Researcher: The target is a type II toxin-antitoxin RelE/ParE family toxin from Bacteroidota: MTPSNIIWSPTARLTYFNILEYLNEKWTIKELKFFINRTETVIQNISIHPKLYSYSKESDIYKCVLVKQVSLFYIIKDEYVELLIFWDNRQDLTKLSNI

The starting nanobody is: QVQLQESGGGLVQAGGSLRLSCAASGRLVSFFPYGWYRQAPGKEREFVATISRLDSTNYADSVKGRFTISRDNAKNTVYLQMNSLKPEDTAVYYCAATIHPLNSSQYRRERNYDYWGQGTQVTVSS

Folding the sequences together gives this model.
């Protein structure tokens, strides 16, 4: 299987950076490294197997729980996969529809 | 916020050497991939070298064997060692960084880099 091209939306870039800043400020370097490594592994899995993770028929959006507190939302396009947002699982999901 | 600041540029004779430095703000930046780009007068900015989070490196064909990219995470600094310099290497050199991994087709595209320094001038006289 040829790996899919991964595109990071502006929102995904911003939310990822914000999570990294939070981890850098409030957690140890061990947790920061774990999150970075986990995220890169998940993105590689998505590139190879885009349909591996949870799927919502209503929105056509896929979801992977990266860690207890953070989920990655993405969509599959014809020629690429687009990462949409890194989401704090404690937030109200109705705010997600405003994207 | 990530800030990048280049230094080490200057005037050097052909065949000489220079080492450029790119100082980055904060501990978080040690987890970023970095690149060096350059822009000669009247030309578009071009890729020079990249180093991944795990220290894998790639180079433009025009600099392979002469230039070496490296990093020192204790100093939050990325280096470009430039040996056997040629007049064709004269340019403003830019340090750039991104927060996500880049594959071989992506690291040569400047649009994939989120953060840029202001540049340092390198002039190689004959």
């Amino acid at each position: 299987m040829t790996p899919s091209n991964i595109i990071w939306s502006p929102t995904a870039r911003l939310t990822y950076f914000n999570i990294l800043e939070y981890l850098n400020e409030k957690w140890t370097i061990k947790e920061l490294k774990f999150f970075i490594n986990r995220t890169e592994t998940v993105i590689q899995n998505i590139s190879i197997h885009p349909k591996l993770y949870s799927y919502s028929k209503e929105s056509d959006i896929y979801k992977c729980v990266l860690v207890k507190q953070v989920s990655l939302f993405y969509i599959i396009k014809d020629e690429y996969v687009e990462l949409l947002i890194f989401w704090d699982n404690r937030q109200d999901l109705t705010k997600l529809s405003n994207i | 916020q990530v800030q990048l600041q280049e230094s080490g540029g200057g005037l050097v004779q052909a065949g000489g050497s220079l080492r450029l430095s790119c100082a980055a703000s904060g501990r978080l930046v040690s987890f970023f991939p970095y690149g060096w780009y350059r822009q000669a007068p009247g030309k578009e900015r071009e890729f020079v070298a990249t180093i991944s989070r795990l220290d894998s490196t790639n180079y433009a064909d025009s600099v392979k064997g002469r230039f070496t990219i490296s990093r020192d995470n204790a100093k939050n600094t990325v280096y470009l060692q430039m040996n056997s310099l040629k007049p064709e290497d004269t340019a403003v050199y830019y340090c750039a960084a991104t927060i996500h991994p880049l594959n071989s087709s992506q690291y040569r595209r400047e649009r994939n880099y989120d953060y840029w320094g202001q540049g340092t001038q390198v002039t190689v006289s004959s």

How does it sit?

Modeller: All structures and binding effects here are computed predictions, not measurements. Numbering runs sequentially along each chain, without an antibody scheme.

The nanobody lies mostly against helices. In CDR1, L28 covers target F17, L20, E21 and N24, F31 meets target I29, L32, K33 and I36, and F32 touches target F17. CDR2's R53 reaches target I36, N37 and E40. In CDR3, I99 rests on target R13, Y16 and F17, H100 on target W8 and P101 on target E40, while D114 forms a salt bridge with target R13.

Researcher: What does S52T/D114Y do?

Modeller: It gives a predicted gain and becomes the baseline. Position 52 has no stable target contact either way. Y114 trades the salt bridge for packing against target R13, while binder R27 pairs with target E21 and binder P101 reaches target Y16. Neither substitution can be credited alone.

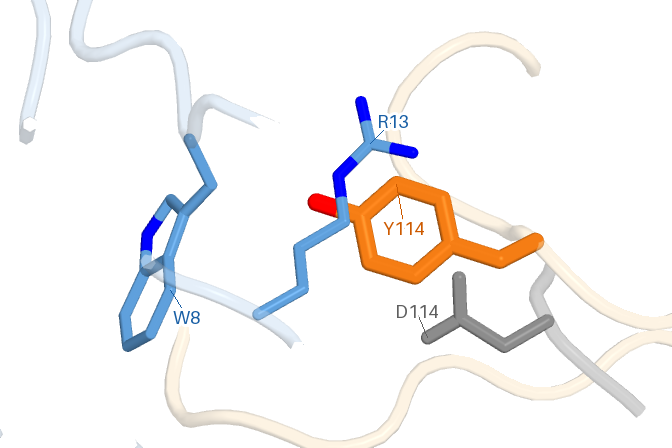
D114Y, with the old side chain gray, the new one orange, and target W8 and R13 blue. These views use one predicted model apiece and draw its polar contacts as dashes; some don't hold up in repeat predictions, and the text doesn't count them.

Researcher: And F32D/H100P?

Modeller: A large predicted loss. F32 lay against target F17, and H100 against target W8 and Y16, but this candidate cannot be placed reliably. Removing two rings from aromatic partners is a plausible cause.

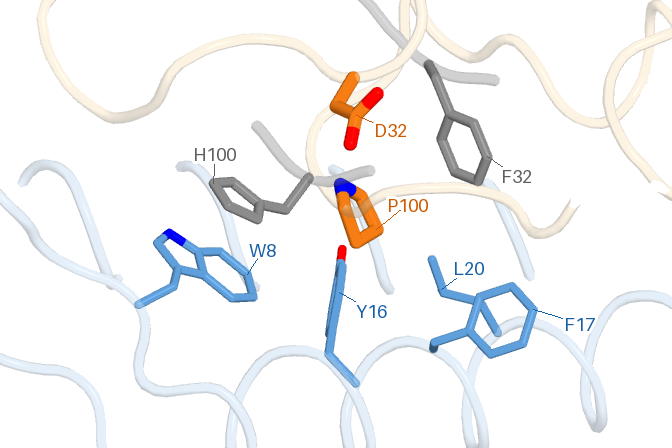
F32D/H100P beside target W8, Y16, F17 and L20.

Researcher: How does R53A fare?

Modeller: It becomes the baseline, with a predicted gain. Alanine keeps the contact with target I36 but gives up the hydrogen bond to target N37. Binder L54 now meets target K33 and N37, and binder P101 reaches target T39, though binder F31 and I99 lose some packing. The smaller side chain may let its neighbour settle against the helix.

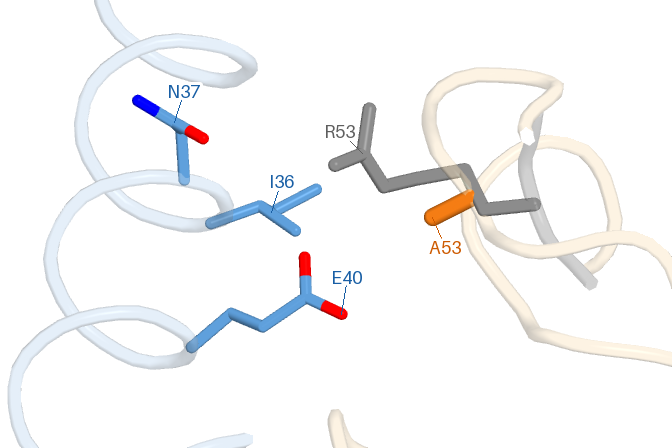
R53A beside target I36, N37 and E40.

Researcher: What about P101H?

Modeller: The predicted loss is large. Proline nestles among target W8, Y16, T39 and E40, whereas histidine yields no dependable pose. It may be too bulky, and it lacks proline's restraint on the backbone.

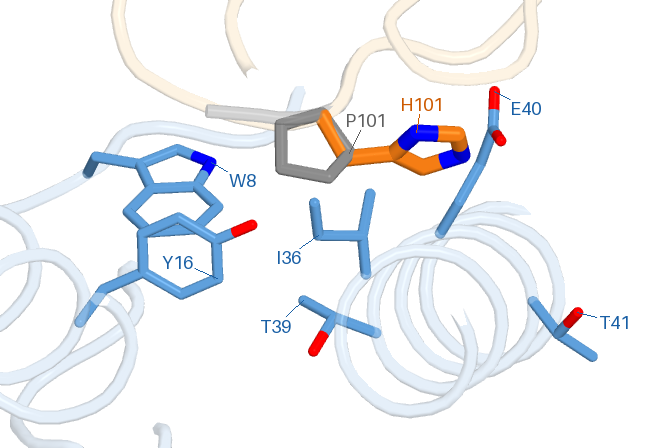
P101H laid onto the earlier pose, near target W8, Y16, T39 and E40.

Researcher: And H100G, next door?

Modeller: That brings a large predicted loss. Glycine hardly reaches target W8 and Y16, where histidine packed. Binder I99 and P101 pick up contacts, but binder A53, L54 and N103 shed some, suggesting that the ring helps seat the wider interface.

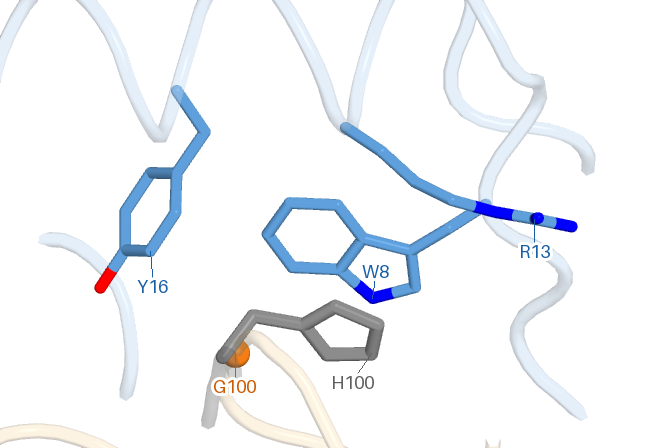
H100G beside target W8, R13 and Y16.

Researcher: What happens with A53W?

Modeller: A predicted loss. Alanine touched only target I36; tryptophan adds target K33 and N37 and hydrogen-bonds to target E40. However, binder L54 loses those same K33 and N37 contacts, and binder P101 leaves target W8. Bulk here seems to displace more useful packing.

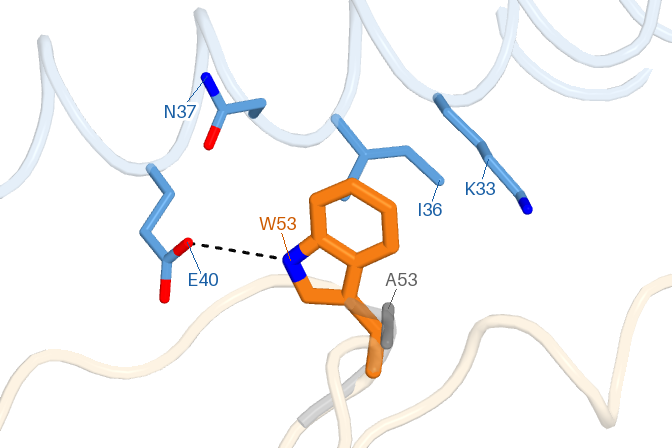
A53W beside target K33, I36, N37 and E40.

Researcher: How about F31P/F32D/L54F?

Modeller: This candidate shows a large predicted loss. In the baseline, F31 covers target I29, L32 and I36, F32 meets target F17, and L54 meets target K33 and N37. No convincing pose remains. Stripping CDR1's aromatic rings could explain that, but the substitutions cannot be separated.

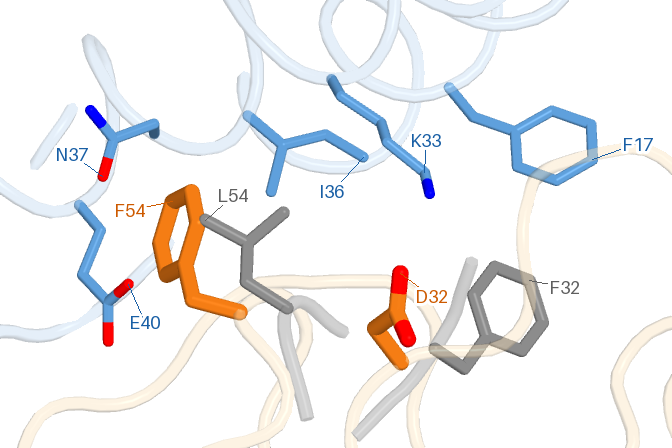
F32D/L54F laid onto the earlier pose, near target F17, K33 and N37.

Researcher: What does N103S change?

Modeller: It earns a predicted gain and is carried forward. Asparagine packed against target Q44 and S47, hydrogen-bonding to the latter; serine only grazes that area. Binder Y107 gains contact with target E40, while binder R109 loses its hydrogen bond to target N5. These contacts don't clearly explain the gain.

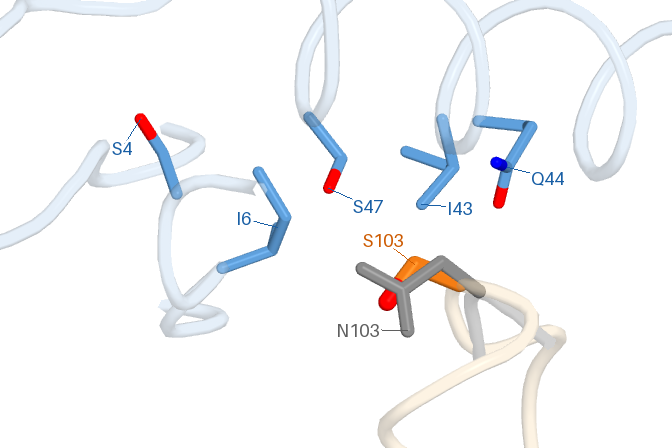
N103S beside target I43, Q44 and S47.

Researcher: And L54Y/P101W?

Modeller: Together they cause a large predicted loss. Large rings replace leucine at target K33 and N37 and proline beside target W8 and Y16, leaving the placement uncertain. Crowding at 101 would fit the histidine result, though Y54 may contribute.

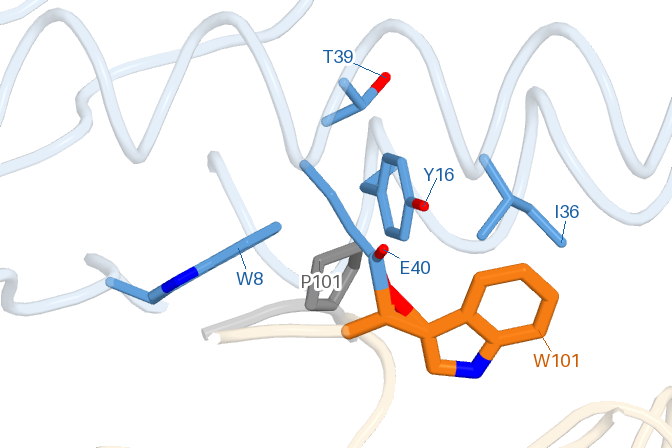
P101W beside target W8, Y16, T39 and E40.

Researcher: What comes of I99T/S103T/Y114D?

Modeller: A predicted gain, making this the baseline. Position 99 has only marginal contact before and after. T103 packs against target I6, I43 and Q44, plausibly helped by the methyl group serine lacks. D114 restores the salt bridge to target R13, replacing tyrosine's packing and hydrogen bond, and binder H100 also meets that arginine. Each substitution's share is unknown.

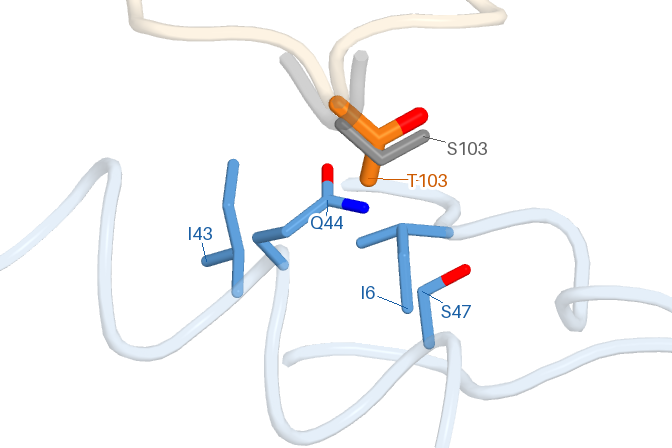
S103T beside target I6, I43, Q44 and S47.

Researcher: How does P101A/S104T/D114T compare?

Modeller: It suffers a large predicted loss. A101 retains target W8, with a backbone hydrogen bond, but loses target Y16, T39 and E40. T114 drops the salt bridge, and binder H100 loses several interactions. T104 preserves serine's hydrogen bonds to target Q44, so the other substitutions are likelier causes.

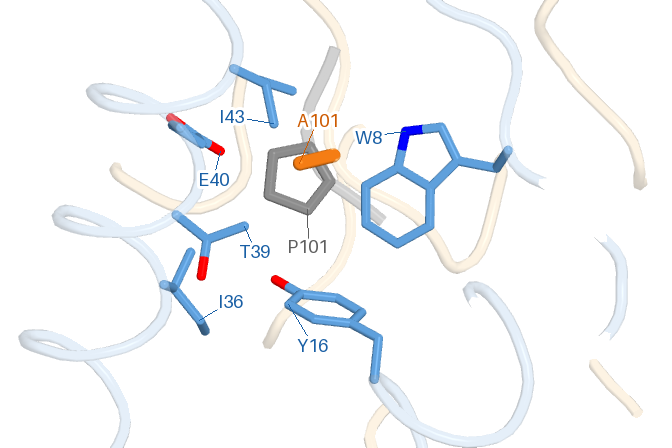
P101A beside target W8, Y16, T39 and E40.

Researcher: And L28K/F32Y/L102F?

Modeller: A large loss is predicted, with no trustworthy pose. Lysine brings charge where L28 covered target F17 and L20, tyrosine adds a hydroxyl near target F17, and F102 enlarges a residue that only brushed target E40 and I43. Any of these could interfere.

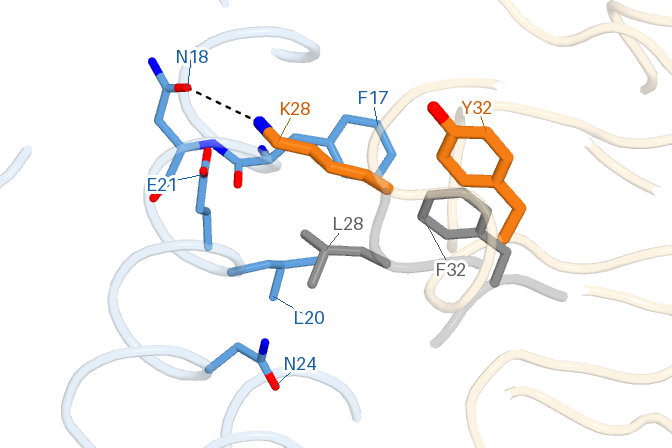
L28K/F32Y beside target F17, L20, E21 and N24.

Researcher: What about R27S/T103F?

Modeller: The pair produces a large predicted loss. S27 cannot keep arginine's salt bridge to target E21, and F103 retains only target I43 among threonine's partners. Binder H100, S104 and Y107 also lose hydrogen bonds, perhaps because the ring shifts CDR3.

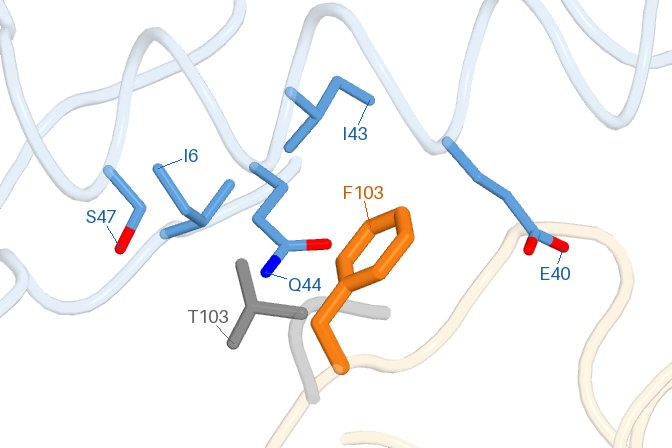
T103F beside target I6, I43 and Q44.

Researcher: What is the effect of L54I/S104G?

Modeller: It comes out as a predicted loss. Isoleucine, branching nearer the backbone, keeps target N37 but misses target K33. Glycine keeps the backbone hydrogen bond to target Q44 but lacks serine's side-chain bond. Either missing contact could matter.

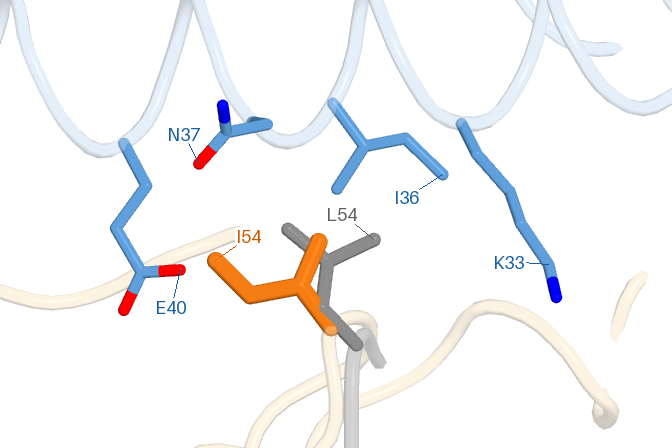
L54I beside target K33, I36, N37 and E40.

Researcher: And R27Y/F31L/T103L?

Modeller: Here the predicted loss is large, and the pose is unresolved. The candidate removes the charge facing target E21, the ring covering target I29, L32 and I36, and the compact threonine beside target I6 and I43. No single cause can be isolated.

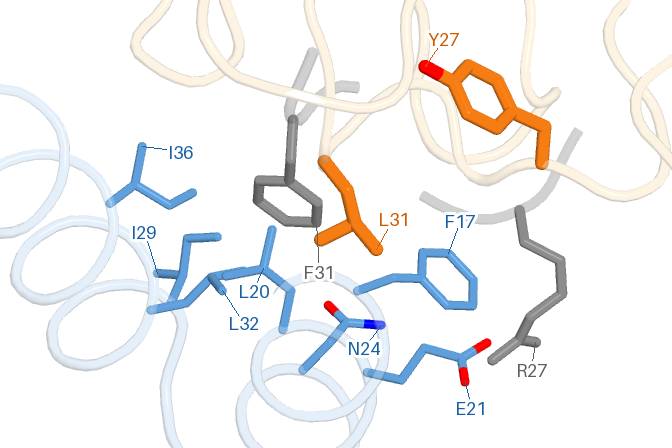
R27Y/F31L beside target E21, I29, L32 and I36.

Researcher: What does H100G do on this baseline?

Modeller: Again, a large predicted loss. Histidine here hydrogen-bonds to target W8 and packs against target W8, R13 and Y16; glycine merely skims the aromatics. Binder T103 loses target I6, and binder Q106 its hydrogen bond to target N5, supporting an anchoring role for H100.

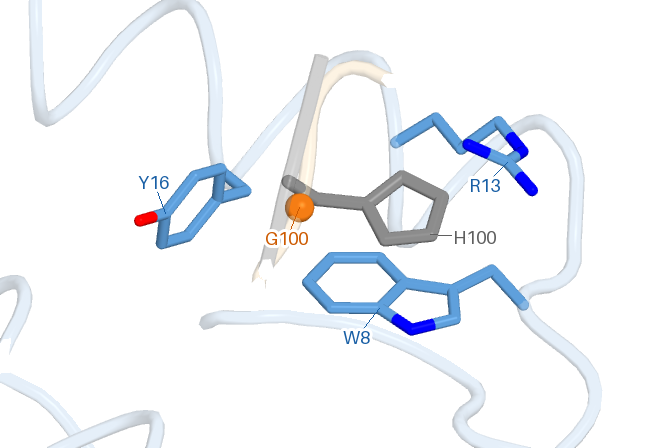
H100G beside target W8, R13 and Y16.

Researcher: Which candidate is best overall?

Modeller: The one carrying S52T/R53A/I99T/N103T, with position 114 back at aspartate. It shows a large predicted gain over the start and has a confidently modelled interface: QVQLQESGGGLVQAGGSLRLSCAASGRLVSFFPYGWYRQAPGKEREFVATITALDSTNYADSVKGRFTISRDNAKNTVYLQMNSLKPEDTAVYYCAATTHPLTSSQYRRERNYDYWGQGTQVTVSS

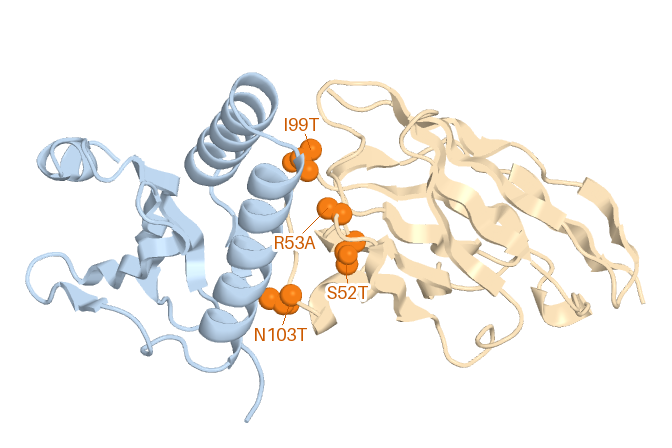
The final complex, with the target pale blue, the binder pale orange and side chains differing from the start as orange spheres.

Researcher: So what does this target want from a binder?

Modeller: The predictions most clearly favor binder H100 and P101 against target W8 and Y16, and a small residue at binder 53, apparently leaving L54 room on the helix.

On evidence from combined substitutions, they also favor hydrophobic L28, F31 and F32 in CDR1, positive R27 opposite target E21, and compact T103 and hydrogen-bonding S104 near target Q44. Binder D114 pairs with target R13, although tyrosine there also features in a predicted gain.

They argue against glycine at binder 100, replacing proline at 101 and bulk at 53, and less certainly against large residues at 103 or charges on CDR1's hydrophobic face.